The target is a dirigent protein from the spikemoss Selaginella moellendorffii, or possibly one domain of it. The binding site spans several strands and their neighboring loops, mixing nonpolar side chains with polar and charged ones.

Target sequence: MEVLQAAVLGLSIFLLAQWGYAAPSRMQFYMHDNFNLSPRTVLRVAGSANSTAAFGAVMVIDDLLTEGPSPASQPVGRAQGTYMISALDGSSLLLTFTAVFSRGSENGSTISFHGADRFLLAEREIAVIGGTGKFRMARGFAVLNTTSNTNRATIVGFDVTLQV

Starting 67-residue minibinder: SNDELNEIVEKFLRVMKHILAASGDDDDLDEEEIMKQLKKMYENFMKMYRERNGPVDFEFDFSELDD

Here is the predicted structure of the unmutated complex.
């Protein structure tokens, strides 16, 4: 009985592996976008302050990533990339960046994200479009939620589901 | 409902303020200029909202954007 159960499990795992299936993994981190807090991690490089909905505003970022929502939480890496207001009514932005990890077994590995941040929603999704190092061939998604939005900084939680 | 609309308008305005405050090399706005531009963005947002959803008796309290 136990030998047969182990054999069926072993064959099932082997067959799933032949089809490129891997069980998804999860991770969480928090992105700290300091647009008016020292050190500044956001620079607006295009777009007019006179736009009625900020359409065409382009930002470059180098944001701290932490394990927890507090800025004092353990750093895990940086989010480096861009976002831009790409909806005519200003209701959505395109977020594209690479998470560059600098701690633990992920050190030196990256995950790349891309998608519409529909920030008027409490929770919204963007895609994992790839990765490097430990995350080579990664696909998946992140659920975003804004945990703090002050006049100086925005903190966004990322709940990431990966298939490598 | 007006509570749901208030939440949406607040989220929109906080992102707009975020964009305005993240000034580039040659485009720093002071607080007065930011508030003036935010009010223009609010009026445009409400114009578009009413065009899509019909008349609504609503006015946003800008003190809600305080830290």

The binder meets this site mainly through its first helix, helped by a second helix and its loops. All structures and changes in binding here are computed predictions, unconfirmed by measurement. Each round mutates the incumbent, the best design so far. Mutated residues are always the binder's, and the residues they touch are the target's.

The first round is K11→V + D27→T + Q37→M. K11 hydrogen-bonds to the L120 backbone, D27 forms a salt bridge with R44, and Q37 bonds to the backbone from A49 to S51. Is the variant a stronger binder than the starting design, or a weaker one? A weaker one, as predicted. V11 rests on F119 and L120, T27 grazes R44, and M37 lies against A49. The lost polar bonds are the likely cost, though no single mutation can be blamed.

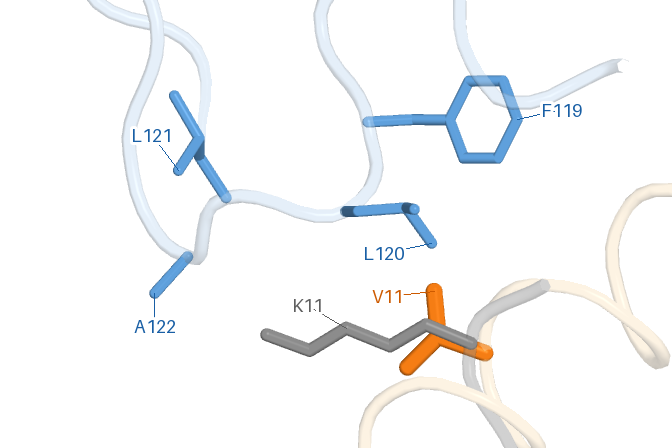
K11→V beside target F119 and L120, with the old side chain gray, the new one orange and target residues blue. Only one of the repeated predictions is pictured each time, with dashes for its possible hydrogen bonds; some don't hold up in repeat predictions, and the text doesn't count them.

In F12→Y + D27→S + D67→S, the old F12 sits against G90, D27 pairs with R44, and D67 bonds to N151. Better binder, worse binder, or equivalent? Equivalent, by prediction. Y12 still meets G90, while the serines largely let go. The binder's D66 gains a backbone bond to target N151, which may compensate, and the salt bridge looks dispensable.

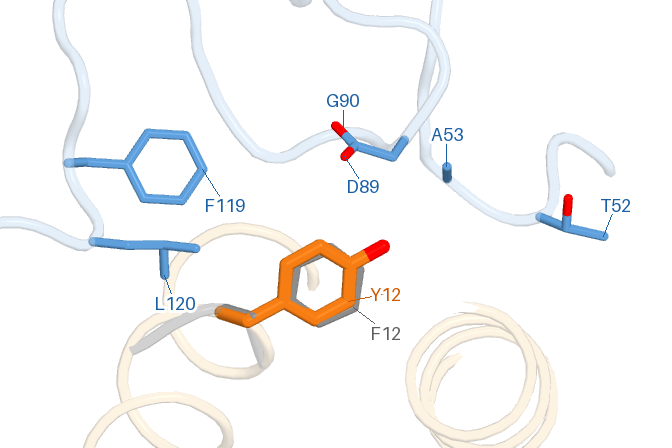
F12→Y near target D89, G90, F119 and L120.

Next comes I8→D + K17→Y + H18→Q. I8 touches L120, K17 bonds to N151, and H18 lies on F35 while bonding to Y83 and T154. Is this variant predicted to be the better binder? Yes, and it becomes the incumbent. D8 only brushes L120, Y17 rests on N151, and Q18 keeps F35 while bonding to N149, T154 and the T150 backbone. The binder's R14 also gains a bond to N151. A closer fit along this polar stretch may explain the gain, which belongs to the three mutations jointly.

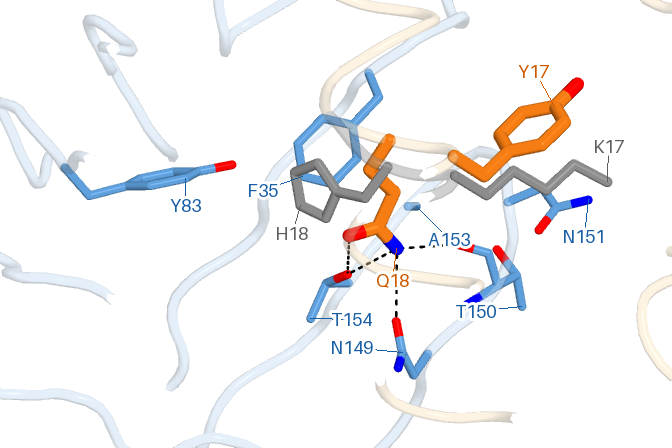
H18→Q and K17→Y among target F35, Y83, N149, N151 and T154.

Take K11→W + Q18→L + S23→W. K11 holds the L120 backbone, Q18 has its new hydrogen bonds, and S23, in the loop after the first helix, skims R40, L43 and R44. True or false: this strengthens binding. False; predicted binding gets far weaker. No reliable bound arrangement emerges, so crowding by the tryptophans is only a guess.

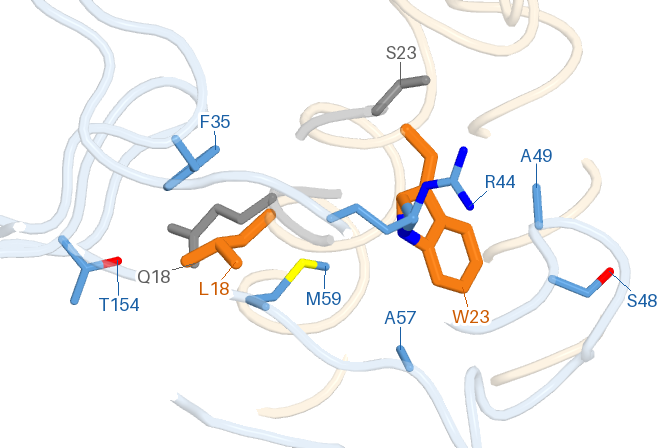
Q18→L and S23→W with target F35, R44, M59 and T154.

With Y17→L + L20→F + L65→K, the old Y17 touches N151, L20 touches A49, and the L65 backbone bonds to N151. Stronger than the incumbent, or weaker? Neither; it is predicted to bind about equally. L17 keeps its contact and K65 disengages. F20 spreads across R44, S48, A54, A57 and I85 and makes a backbone bond to R44, while the binder's A22 loses its own. Gains and losses may cancel.

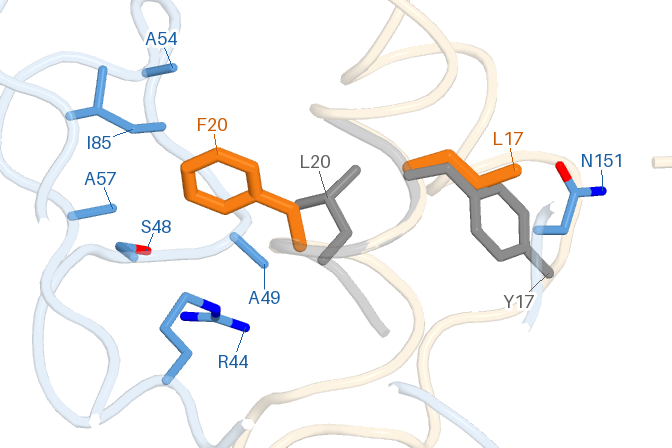
L20→F and Y17→L with target R44, A54, A57, I85 and N151.

Now evaluate Q18→K + L20→E + S23→M, where Q18 lies on F35 amid its hydrogen bonds, L20 meets A49, and S23 hardly reaches the target. Better, worse, or equivalent? Far worse, in the prediction, with no dependable placement of the binder. Putting charges beside nonpolar target residues could be costly, but there are no contacts to confirm it.

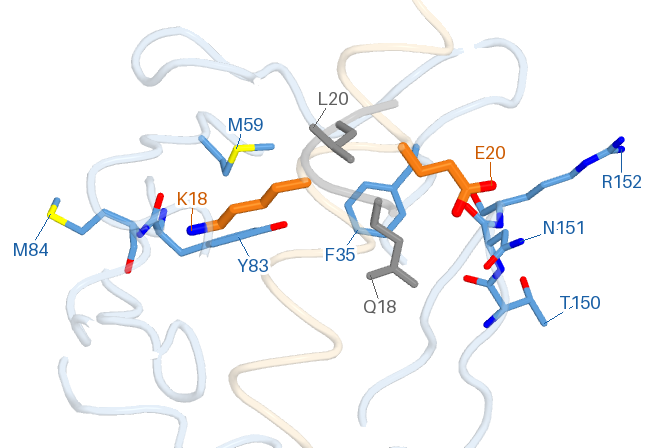
Q18→K and L20→E, laid onto the earlier design's pose, with target F35, M59, Y83 and N151.

Q18→E + S23→K + L65→F alters the same glutamine and serine, plus the leucine whose backbone bonds to N151. Is this predicted to bind better? No, far worse, and again the binding mode is uncertain. Position 18 may dislike either charge. However, every variant that enlarges residue 23 has also changed residue 18, so the two effects cannot be separated.

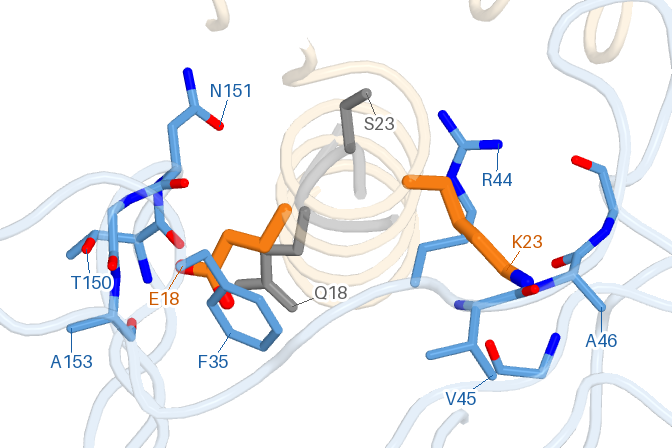
Q18→E and S23→K, laid onto the earlier design's pose, with target F35, R44, T150 and N151.

R14→F stands alone. R14 lies along N149 and T150, bonding to the N149 backbone and to N151. True or false: the mutation strengthens binding. False; binding is predicted to weaken. F14 covers the same stretch but cannot donate hydrogen bonds, and the binder's L65 loses its bond to N151 too. This polar patch appears to want a polar partner.

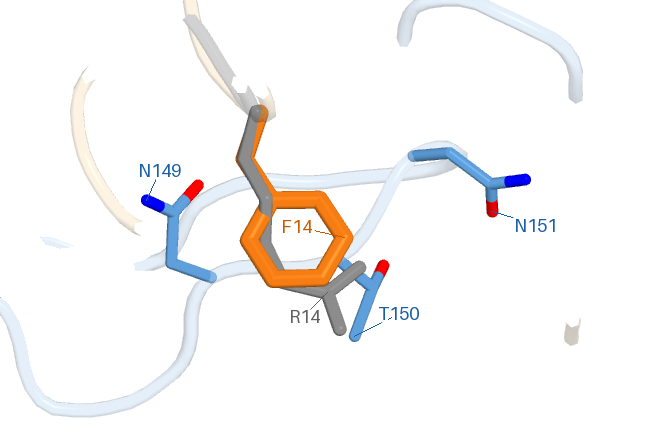
R14→F against target N149, T150 and N151.

Consider L20→Y + A22→W + M41→D. L20 touches A49, A22 touches V42 and bonds backbone to backbone with R44, and M41 covers T52 and A54. A stronger binder, or a weaker one? The prediction is weaker. Y20 stays on A49, W22 reaches F35, R40 and M59 but loses the backbone bond, and D41 nearly leaves the surface. Either loss could matter.

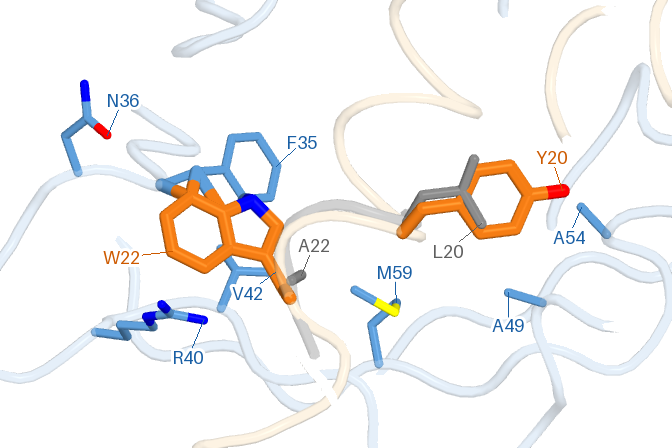
A22→W and L20→Y with target F35, R40, A49 and M59.

F12→V shrinks the side chain that sits against G90. Better, worse, or equivalent? Better, as computed, and this is the new incumbent. V12 touches S91 instead, and the binder's I19, F45 and M48 gain contacts with target A57, D89 and L88, respectively. Removing the ring probably lets the helices settle more snugly against this loop.

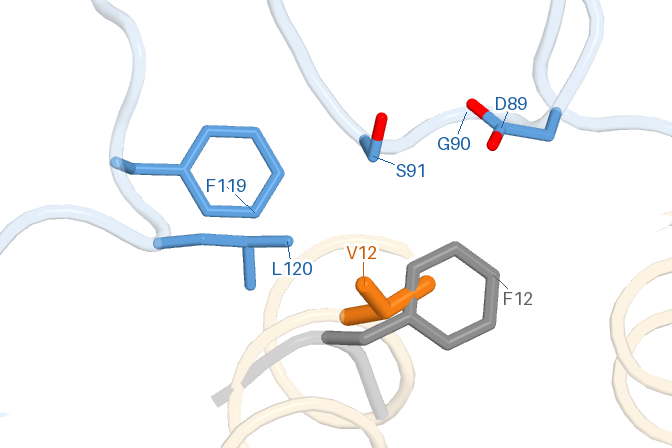
F12→V near target D89, G90 and S91.

In S23→G + M48→F + R52→E, the S23 backbone now bonds to R40, M48 lies on L88 and D89, and R52 forms a salt bridge with D89. Is the variant predicted to be better? No, comparable. G23 bonds to the R44 backbone, F48 keeps the methionine's contacts, and E52 disengages. Either the salt bridge contributes little or the other changes offset its loss.

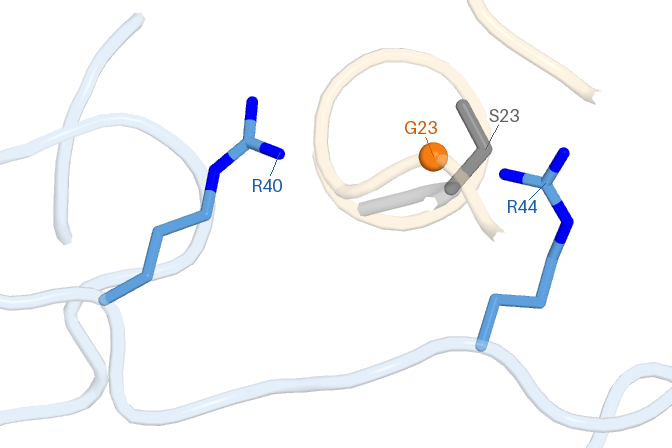
S23→G with target R40 and R44.

Then comes Q18→I + A21→V + S23→G. Q18 lies on F35 and bonds to N149, T150 and T154, A21 grazes F35, N36 and R40, and S23 bonds to R40. True or false: this strengthens binding. True; predicted binding improves, and all three are carried forward. I18 keeps F35 without the hydrogen bonds, V21 presses on F35 and N36 and makes a backbone bond to R40, and G23 scarcely touches the target. The binder's Y17 also reaches F35. Enclosing that ring in nonpolar groups plausibly outweighs the lost bonds, though no mutation is isolated.

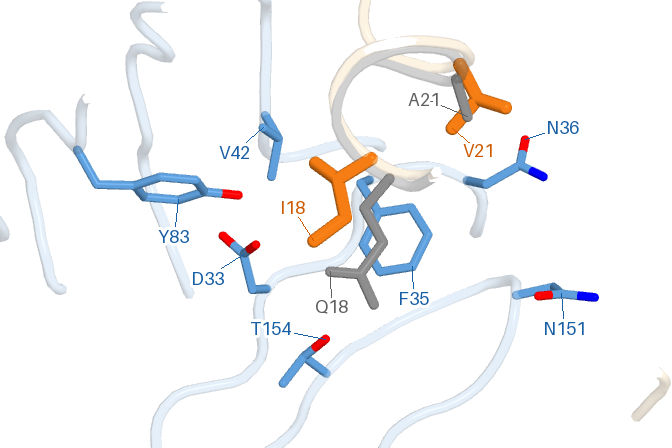
Q18→I and A21→V with target F35, N36, V42 and Y83.

A22→L enlarges the alanine whose backbone pairs with that of R44. Stronger or weaker? Far weaker, by prediction. L22 touches F35, V42 and R44, but the backbone bond disappears, as it did with tryptophan, and the binder's R14 loses its bond to N151. The added bulk probably props the binder away from the strand.

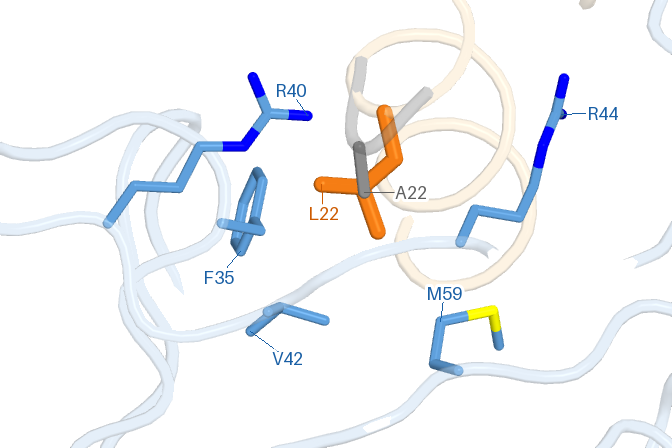
A22→L with target F35, V42 and R44.

Evaluate R14→S + N44→L + R52→H. R14 bonds to N151, the binder's N44 bonds to the T52 backbone, and R52 pairs with D89. Better, worse, or equivalent? Predicted far worse, with no trustworthy structure of the complex. Giving up polar anchors on both helices may be too much, and the earlier phenylalanine result makes position 14 a suspect.

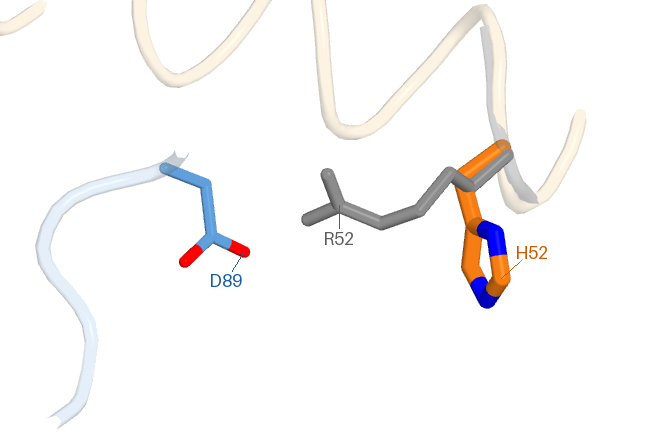
R52→H, laid onto the earlier design's pose, beside target D89.

In K11→Y + I18→M + A22→Q, K11 touches F119 and bonds to the L120 backbone, I18 rests on F35, and A22 pairs with R44. Is this predicted to be the better binder? No, far worse. Y11 trades its bond to L120 for one to T146, M18 adds Y83, and Q22 touches V42 and R44 without the backbone bond. Given the leucine result, enlarging residue 22 is the likeliest cause.

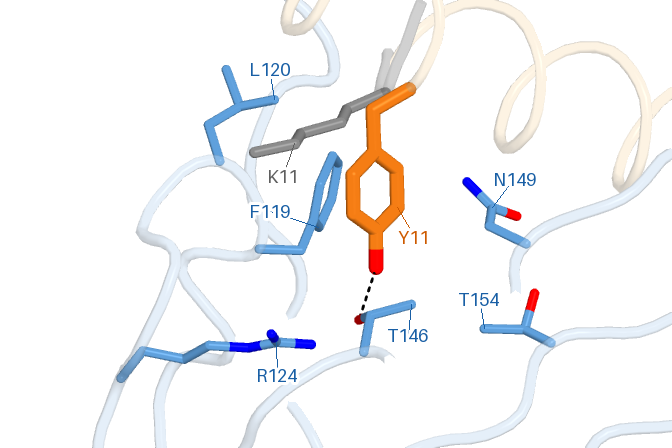
K11→Y with target F119, L120, T146 and N149.

F45→Y adds a hydroxyl to a ring that lies against D89. True or false: this strengthens binding. False; predicted binding is essentially unchanged, and the incumbent stays. Y45 makes the same contact, and its hydroxyl apparently finds no partner on the target.

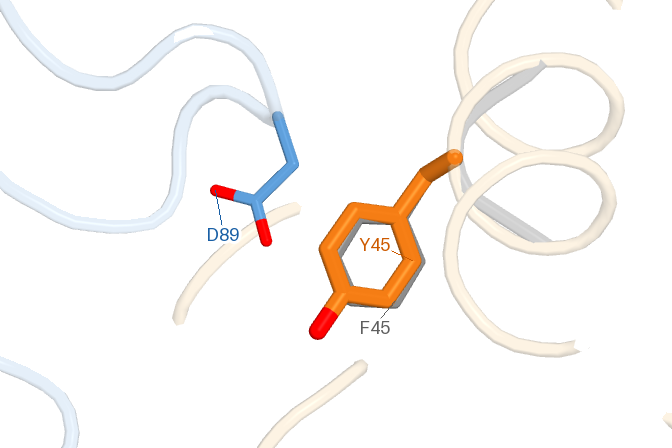
F45→Y beside target D89.

The best design overall carries I8→D + F12→V + K17→Y + H18→I + A21→V + S23→G. It is predicted to bind far better than the start, with a confidently modelled interface.

Final sequence: SNDELNEDVEKVLRVMYIILVAGGDDDDLDEEEIMKQLKKMYENFMKMYRERNGPVDFEFDFSELDD

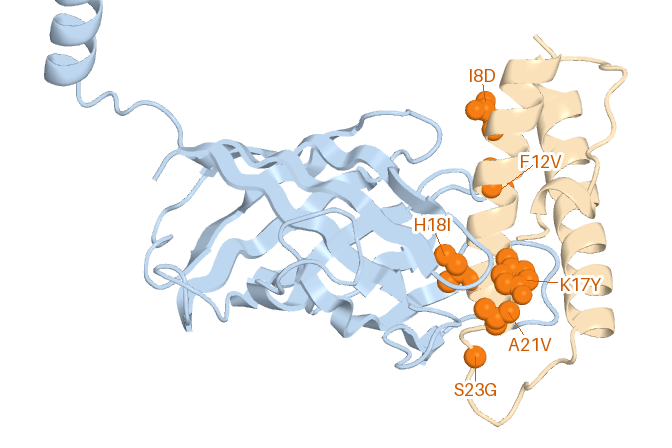
The whole final complex, with the target pale blue, the binder pale orange, and side chains that differ from the start as orange spheres.

The predictions favor a first helix that fits closely and carries most of the interface. They favor nonpolar groups around target F35, supplied by binder Y17, I18 and V21, and a compact valine at position 12 beside target S91. The binder's V15 and I19 supply further nonpolar contact, with F119 and M59 respectively, though neither was varied. At position 14 they favor arginine, which can hydrogen-bond to target N151. Position 22 does best as alanine, its backbone paired with target R44, and position 23 as glycine or serine.

On weaker evidence, since they were changed only alongside others, binder K11, Q37 and N44 are worth keeping for their bonds to the target's backbone, and M41 for its contact with T52 and A54. The salt bridges from binder D27 and R52 seem negotiable. The predictions argue against bulk at position 22 and a nonpolar ring at 14, and more tentatively against large residues at 23 or charge at 18 and 20.